# Designing a minibinder for an Asp23/Gls24 family protein

A protein surface where a strand runs beside a helix poses a mixed chemical problem. A partner must cover nonpolar groups, replace the hydrogen bonds that polar groups make with water, and accommodate nearby charges, all while keeping its own fold. Here that surface belongs to an Asp23/Gls24 family envelope stress response protein from Eubacteriales.

Target sequence: MANLQGEELGTIKISDDVIMVCTANAVSKIPGVSELAGGLTESISKNILGIDSSSKGVKLSRNDAGIILDIYIIVEYKVKIPQLAWEIQSNVKKEIESITDLNVLEVNIHVQGVNLPGEEDKR

Starting binder: PPEFYLKFPPGGLEMTPAEREEMKAQIRRMIALFEQELESADEKQRRQYEYFLENLREWYEELN

Here is the predicted structure of the unmutated complex.
Amino acid sequence: MANLQGEELGTIKISDDVIMVCTANAVSKIPGVSELAGGLTESISKNILGIDSSSKGVKLSRNDAGIILDIYIIVEYKVKIPQLAWEIQSNVKKEIESITDLNVLEVNIHVQGVNLPGEEDKR
Amino acid sequence: PPEFYLKFPPGGLEMTPAEREEMKAQIRRMIALFEQELESADEKQRRQYEYFLENLREWYEELN
């Protein structure tokens, strides 16, 4: 199978898609993360198109020394963002380095927005 | 538009004094950018930027 269409599976033992899915899963489990962003949040109608949400809100960059992960999130309204970001970075680095031989050089957190769950200063 | 962007050194759970001061400087720069953007923000953007500013200001004070 590899001699035809060989570039479909990536060039490393653990594909970039697997790394990005594992990252997304780890992030989504952390309290305070409303969702991963990337313009695909309400793309539920696109799930039937076989979109493997593996790259939703996660961007992987690679160099000779290791990988860099850029993570794009929407946070819940009442979170302390710096605390959440640090927790994400710690968990993601640990998770990826436990399942790969790769060195995670940076985990960068981009807060794209906040989920305002009808936050209101009602009368 | 500015982002609430956080870059932490890999592998460190605690910041050195030098890293702490660098983080405070980054927070001050982000605060300035969001305050500038508030001048032209619409109502939805204003609510979001004020939330980010509140977070940044609290974080800055915690690093003192």
């Amino acid at each position: 199978m590899a001699n035809l269409q060989g570039e479909e599976l990536g060039t490393i033992k653990i594909s970039d898609d697997v790394i990005m899915v594992c990252t997304a899963n780890a992030v989504s489990k952390i309290p305070g993360v409303s969702e991963l962003a990337g313009g695909l949040t309400e793309s539920i109608s696109k799930n039937i198109l076989g979109i493997d949400s593996s790259s939703k809100g996660v961007k992987l960059s690679r160099n000779d020394a290791g990988i860099i992960l850029d993570i794009y999130i929407i946070v819940e309204y009442k979170v302390k963002i710096p605390q959440l970001a640090w927790e994400i970075q710690s968990n993601v680095k640990k998770e990826i380095e436990s399942i790969t031989d790769l060195n995670v050089l940076e985990v960068n957190i981009h807060v794209q927005g906040v989920n305002l769950p009808g936050e209101e200063d009602k009368r | 538009p500015p982002e609430f962007y956080l870059k932490f050194p890999p592998g460190g759970l605690e910041m050195t004094p030098a890293e702490r001061e660098e983080m405070k400087a980054q927070i001050r720069r982000m605060i300035a950018l969001f305050e500038q953007e508030l001048e032209s923000a619409d109502e939805k953007q204003r609510r979001q930027y004020e939330y980010f500013l509140e977070n940044l200001r609290e974080w800055y004070e915690e690093l003192n």

All structures and binding outcomes here come from computation, and none has been measured. Each variant is compared with the parent, meaning the best design so far. The binder has 64 residues, and every residue cited with a higher number belongs to the target.

## Variant 1: R47F

R47, on the binder's second helix, only grazes target L116 and E119. What does phenylalanine do here?

Prediction: The swap is expected to leave affinity about the same, so it is not kept. F47 rests against target Y77 and L116, and the salt bridge to target K80 passes from binder E62 to E58. The added packing brings no evident benefit.

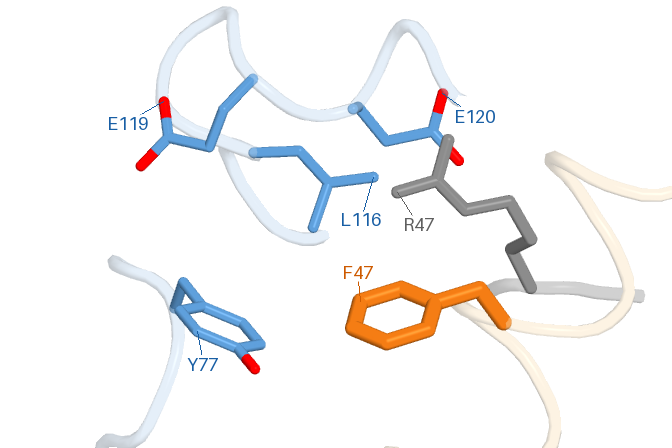
R47F near target Y77, L116 and E119, with the old side chain gray, the new one orange and target residues blue. The close-ups each come from a single predicted structure, whose polar contacts are dashed; the text counts only contacts that most of the models share.

## Variant 2: F4W, G11W, E58P

Binder F4 lies against target I81 and V111, and its strand backbone hydrogen-bonds to that of V111. Loop residue G11 and helix residue E58 have no stable target contacts. How do two tryptophans and a proline fare?

Prediction: Together they are expected to hurt, and the parent stands. No reliable bound arrangement emerges. Proline may disrupt the helix, or the tryptophans may crowd their surroundings, but these effects cannot be separated.

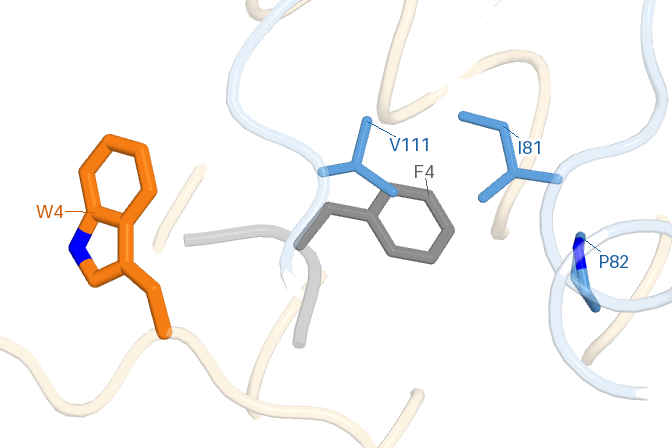
F4W beside target I81, P82 and V111, with the variant overlaid on the parent's pose.

## Variant 3: F8L

In the loop after the binder's strand, F8 contacts A85 and W86 on the target helix. What follows from changing it to leucine?

Prediction: The swap is expected to enhance affinity, and F8L is carried forward. L8 keeps both contacts, and its backbone gains a hydrogen bond to target Q89. A smaller nonpolar side chain may let the loop settle better against the helix.

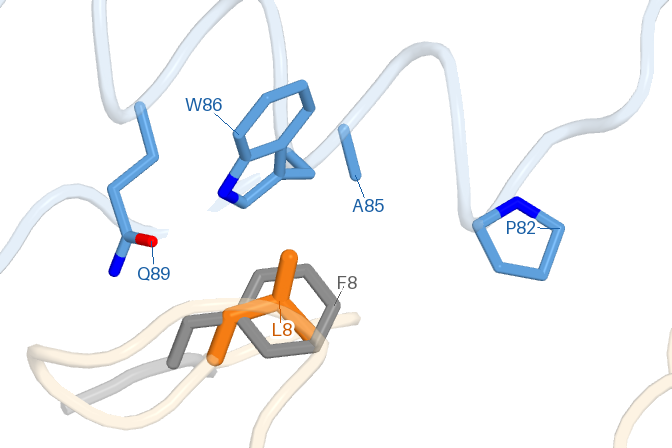
F8L with target P82, A85, W86 and Q89.

## Variant 4: P9Y

Binder loop residue P9 just brushes target Q89. How does tyrosine compare?

Prediction: The predicted effect is negative, so proline stays. Y9 only skims target W86 and Q89. Binder L8 gains packing against Q89, but L6 loses its contacts with target I81 and A85. Proline's rigidity may help shape this loop.

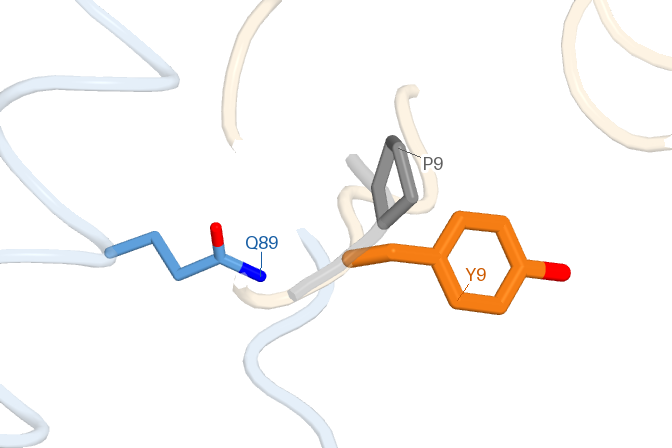
P9Y next to target Q89.

## Variant 5: K44R

K44, on the binder's second helix, makes marginal contact with target L116 and E119. Does arginine change anything?

Prediction: Little change in affinity is expected, and the parent is retained. R44 hardly reaches E119, while binder Y51 loses its packing and hydrogen bond with target K78. The two positive side chains seem interchangeable at this edge.

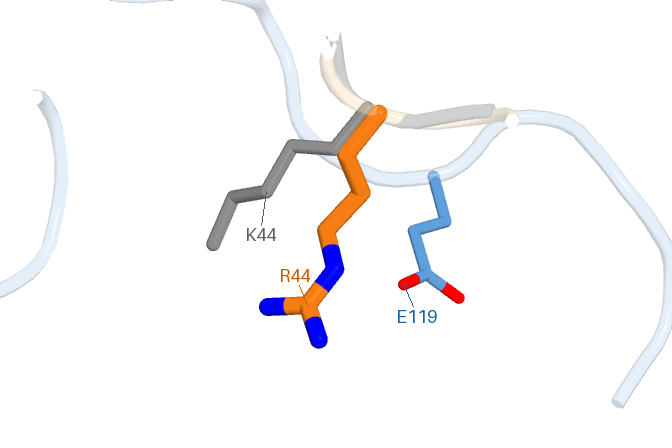
K44R near target E119, with the parent overlaid on the new pose.

## Variant 6: F4M

Binder F4 pairs with the backbone of target V111 and sets its ring against I81 and V111. What happens with methionine?

Prediction: This swap is expected to help, and it joins the parent. M4 keeps the backbone bond and the I81 contact but gives up packing on V111. Binder E3 now touches and hydrogen-bonds to target Q112. A flexible side chain may allow the strand's leading end to seat better.

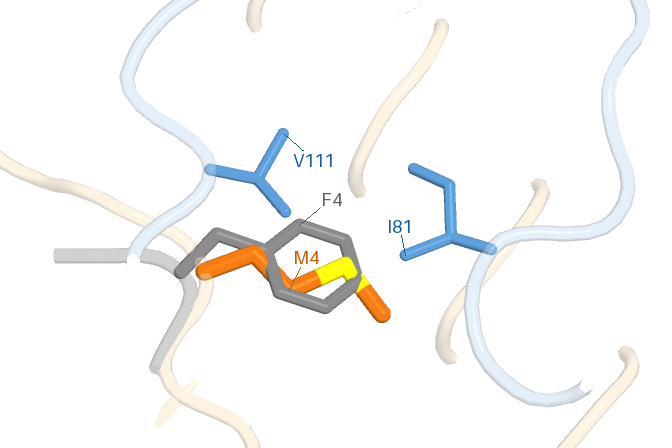
F4M beside target I81 and V111.

## Variant 7: F52Y

From the binder's second helix, F52 nestles against target I81, V111 and G113. What is the effect of adding a hydroxyl?

Prediction: Tyrosine is expected to reduce affinity and is dropped. Y52 hydrogen-bonds to the G113 backbone and contacts target V114, but the original packing is gone. Accommodating the hydroxyl probably draws the ring away from a nonpolar patch.

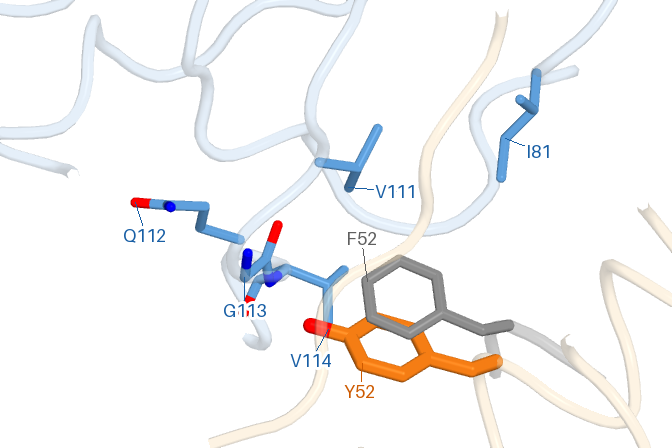
F52Y among target I81, V111, G113 and V114.

## Variant 8: K44R

In the parent that now carries M4, binder K44 lightly touches target L116. How does arginine fare in this setting?

Prediction: The predicted effect is neutral, and lysine remains. R44 leans on target E119 and forms a salt bridge with it. Such a peripheral ion pair may gain little over leaving both charges in water.

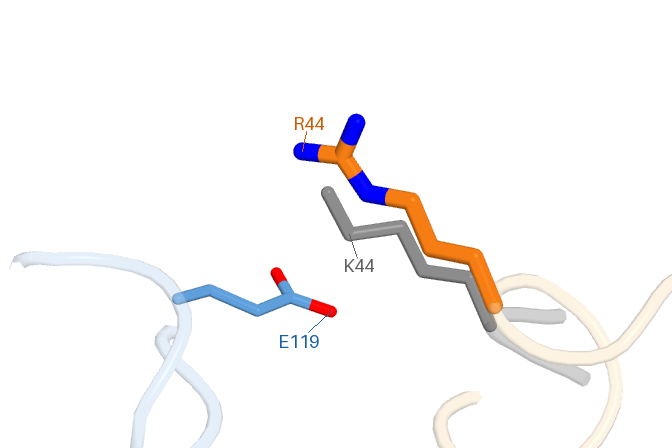
K44R with target E119.

## Variant 9: Y5V, K7R, P10A

Binder Y5 lies across target N108 and H110, hydrogen-bonding to N108. In the following loop, K7 forms a salt bridge with target E106, and P10 grazes W86. What do valine, arginine and alanine do together?

Prediction: They are expected to reduce affinity sharply, and none is kept. V5 retains only H110, and R7 trades the salt bridge for contact with N108. A10 gains packing on target K93 and L105 and a backbone bond to L105. Elsewhere, binder E3 loses packing on Q112 and L13 on P82. The loop may have shifted unfavorably, though no single swap can be blamed.

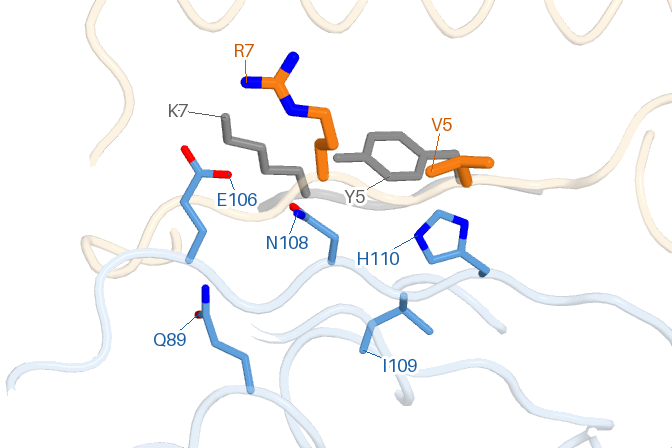
Y5V and K7R along target E106, N108 and H110.

## Variant 10: E3R

Just before the binder's strand, E3 touches and hydrogen-bonds to target H110 and Q112. What comes of reversing its charge?

Prediction: The predicted effect is strongly negative, so E3 stays. R3 still touches both residues but hydrogen-bonds only to H110, while binder M4 gains packing on V111. These modest changes do not explain so large a loss. Arginine's charge or length may be responsible.

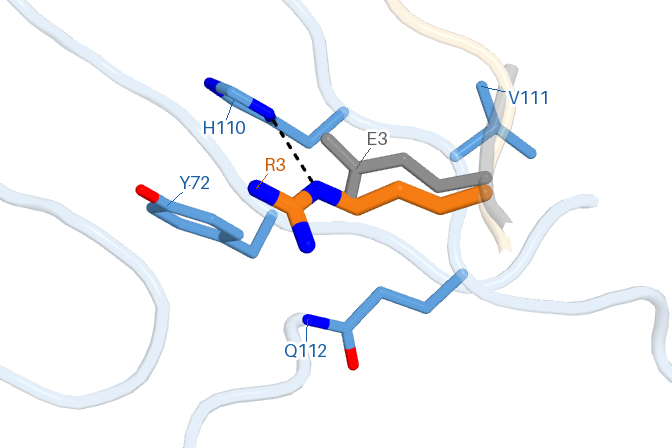
E3R near target Y72, H110 and Q112.

## Variant 11: L13P, Q48I, Y51Q

Binder loop residue L13 contacts target P82, Q83 and W86. On the second helix, Q48 meets target V114 and L116, while Y51 touches Y77, K78, I81 and V114 and hydrogen-bonds to the backbones of K78 and V79. How does the set of proline, isoleucine and glutamine compare?

Prediction: The combination is expected to enhance affinity, and all three swaps enter the parent. P13 keeps W86, I48 keeps V114 and L116, and Q51 keeps only Y77 and V114. Binder P9 gains W86 packing and a hydrogen bond from its backbone to Q89, and N55 reaches P82, while L6 loses its packing. Isoleucine may suit its nonpolar neighbors and proline may steady the loop, but the credit cannot be divided.

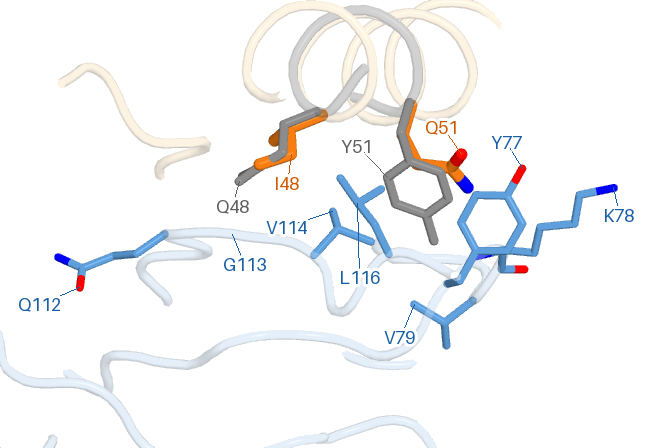
Y51Q and Q48I with target Y77, K78, V79, V114 and L116.

## Variant 12: K7R

Binder K7 pairs with the charge of target E106. What does arginine do on its own?

Prediction: It is expected neither to help nor to hurt, and K7 is retained. R7 only brushes E106 and N108, so the salt bridge appears dispensable. This points toward Y5V or P10A in variant 9, although the parent differed there.

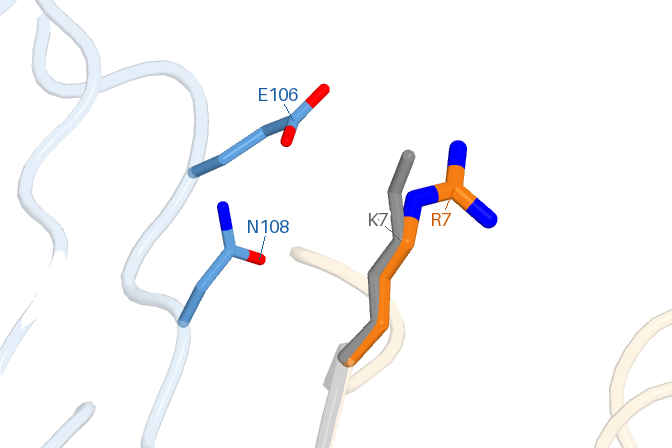
K7R beside target E106 and N108.

## Variant 13: E3D, M4R, L8Q

Binder E3 hydrogen-bonds to target H110 and Q112, M4 touches I81 and pairs with V111, and L8 sits against A85, W86 and Q89. What if they become aspartate, arginine and glutamine?

Prediction: These swaps are expected to hurt badly and are discarded. The binder can no longer be placed with confidence. Putting charged or polar groups at two nonpolar contacts is a plausible cause, though the shorter aspartate could contribute.

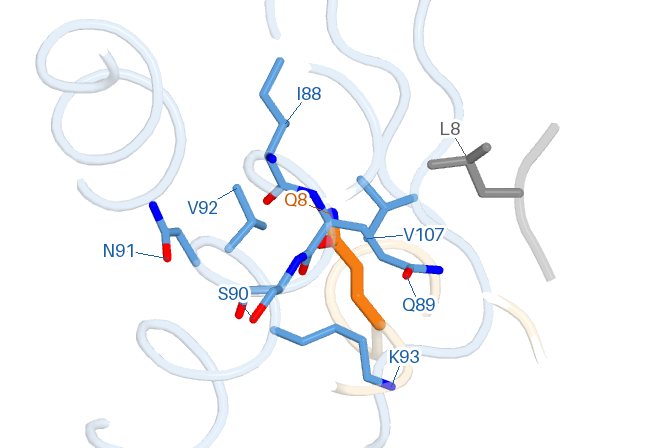
L8Q near target Q89, K93 and V107, with the variant overlaid on the parent's pose.

## Variant 14: E3H

Binder E3 again starts with hydrogen bonds to target H110 and Q112. How does histidine perform?

Prediction: Affinity is expected to hold steady, and the parent is unchanged. H3 touches both residues but bonds only to H110, and binder R47 gains a salt bridge to target E119. Neither the negative charge nor the Q112 bond seems essential, suggesting that arginine's penalty comes from its own charge or shape.

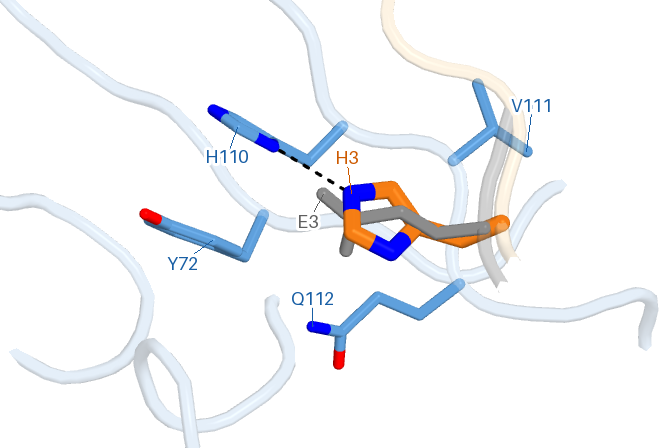
E3H near target Y72, H110 and Q112.

## Variant 15: Q51F

Binder helix residue Q51 rests on target Y77 and V114. What does an aromatic ring do here?

Prediction: The predicted effect is negligible, so glutamine stays. F51 adds contacts with target V75 and I81, but binder F52 loses V114 and N55 loses P82. The gains and losses may cancel.

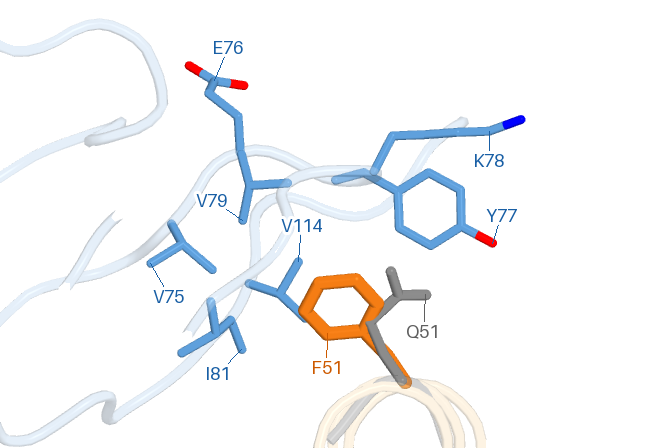
Q51F among target V75, Y77, I81 and V114.

## Variant 16: Y5L, L8Y, G12H

Binder Y5 covers target N108 and H110, L8 meets A85, W86 and Q89, and G12 skims W86 and Q89. What results from leucine, tyrosine and histidine at these positions?

Prediction: The trio is expected to reduce affinity and is not adopted. L5 keeps only H110, Y8 loses its firm seat on the target helix, and H12 grazes W86. Binder P9 loses its bond to Q89, although M4 and L6 gain helix contacts. Bulk at position 8 may be a problem, consistent with variant 3, but it is not isolated here.

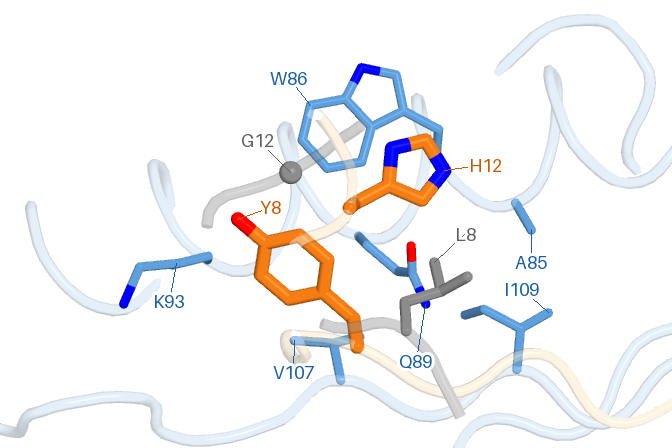
L8Y and G12H with target A85, W86, Q89 and V107.

## Variant 17: G12T

Binder loop residue G12 makes only glancing contact with target W86 and Q89. What happens when it becomes threonine?

Prediction: The swap is expected to hurt greatly, and glycine remains. T12 scarcely meets W86. Binder L6 gains packing on P82 and A85, and L8 exchanges Q89 packing for a hydrogen bond from its backbone. The contacts do not account for the loss. The loop may need a backbone shape that glycine adopts easily and branched threonine resists.

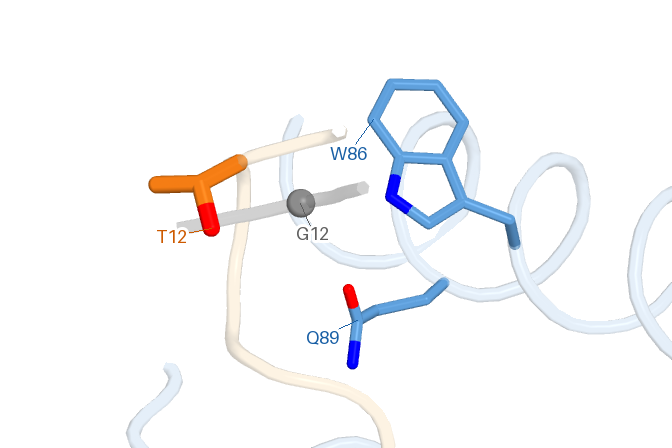
G12T beside target W86 and Q89.

## Variant 18: Y5N, L6Y, P13I

On the binder's strand, Y5 contacts target N108 and H110, and L6 pairs with the I109 backbone. Loop residue P13 leans on target W86. How do asparagine, tyrosine and isoleucine fare?

Prediction: The predicted effect is large and negative, so the parent stands. No dependable model of the complex results. Disturbed strand pairing or a reshaped loop could be the cause, but the individual effects are unknown.

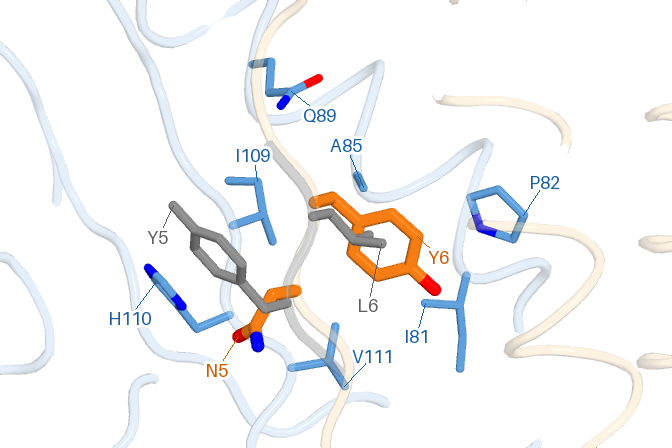
L6Y and Y5N with target I81, A85, I109 and H110.

## Variant 19: F52D

Binder F52 sits against target I81, V111, G113 and V114. What does aspartate do in its place?

Prediction: It is expected to reduce affinity severely, and F52 is kept. The binder's placement becomes uncertain. A short, charged side chain probably cannot fill this nonpolar patch, which also disfavors tyrosine.

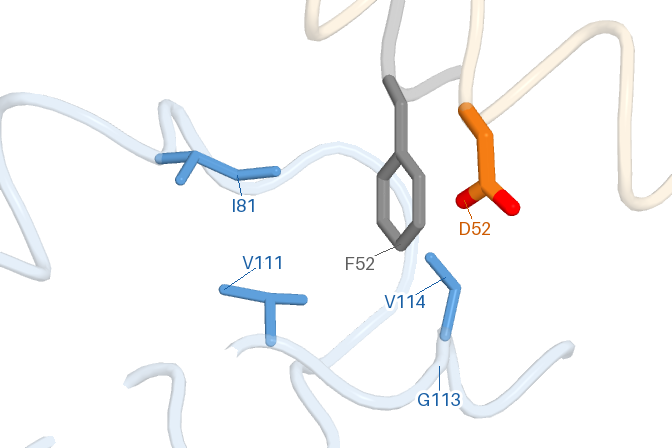
F52D among target I81, V111, G113 and V114.

## What this target wants from a binder

The best design is variant 11, which carries F4M, F8L, L13P, Q48I and Y51Q. It is predicted to bind far better than the starting design, with a confidently modelled interface.

Final binder: PPEMYLKLPPGGPEMTPAEREEMKAQIRRMIALFEQELESADEKQRRIYEQFLENLREWYEELN

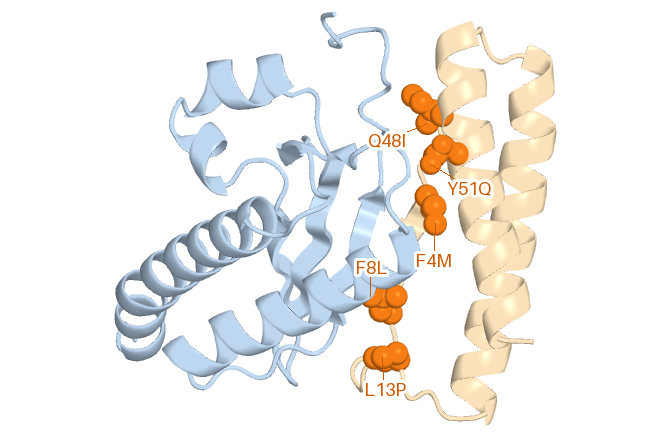
The final complex, with the target pale blue, the binder pale orange and side chains that differ from the start as orange spheres.

The predictions favor a binder strand whose positions 4 and 6 pair with the backbones of target V111 and I109, flanked by nonpolar packing. Methionine at 4, against target I81, and leucine at 8, against A85 and W86, each outperform phenylalanine. At binder position 52, phenylalanine is favored over both tyrosine and aspartate.

Along target W86 and Q89, the models favor keeping binder P9 and G12, probably for loop shape. Support for Y5, P13 and I48 comes only from combined swaps. Binder position 3 accepts glutamate or histidine, and position 51 accepts glutamine or phenylalanine.

The predictions argue against arginine at 3, tyrosine at 9, threonine at 12 and polar groups at 52. Extra packing or salt bridges at the rim, from binder positions 44 and 47, bring no expected gain in affinity.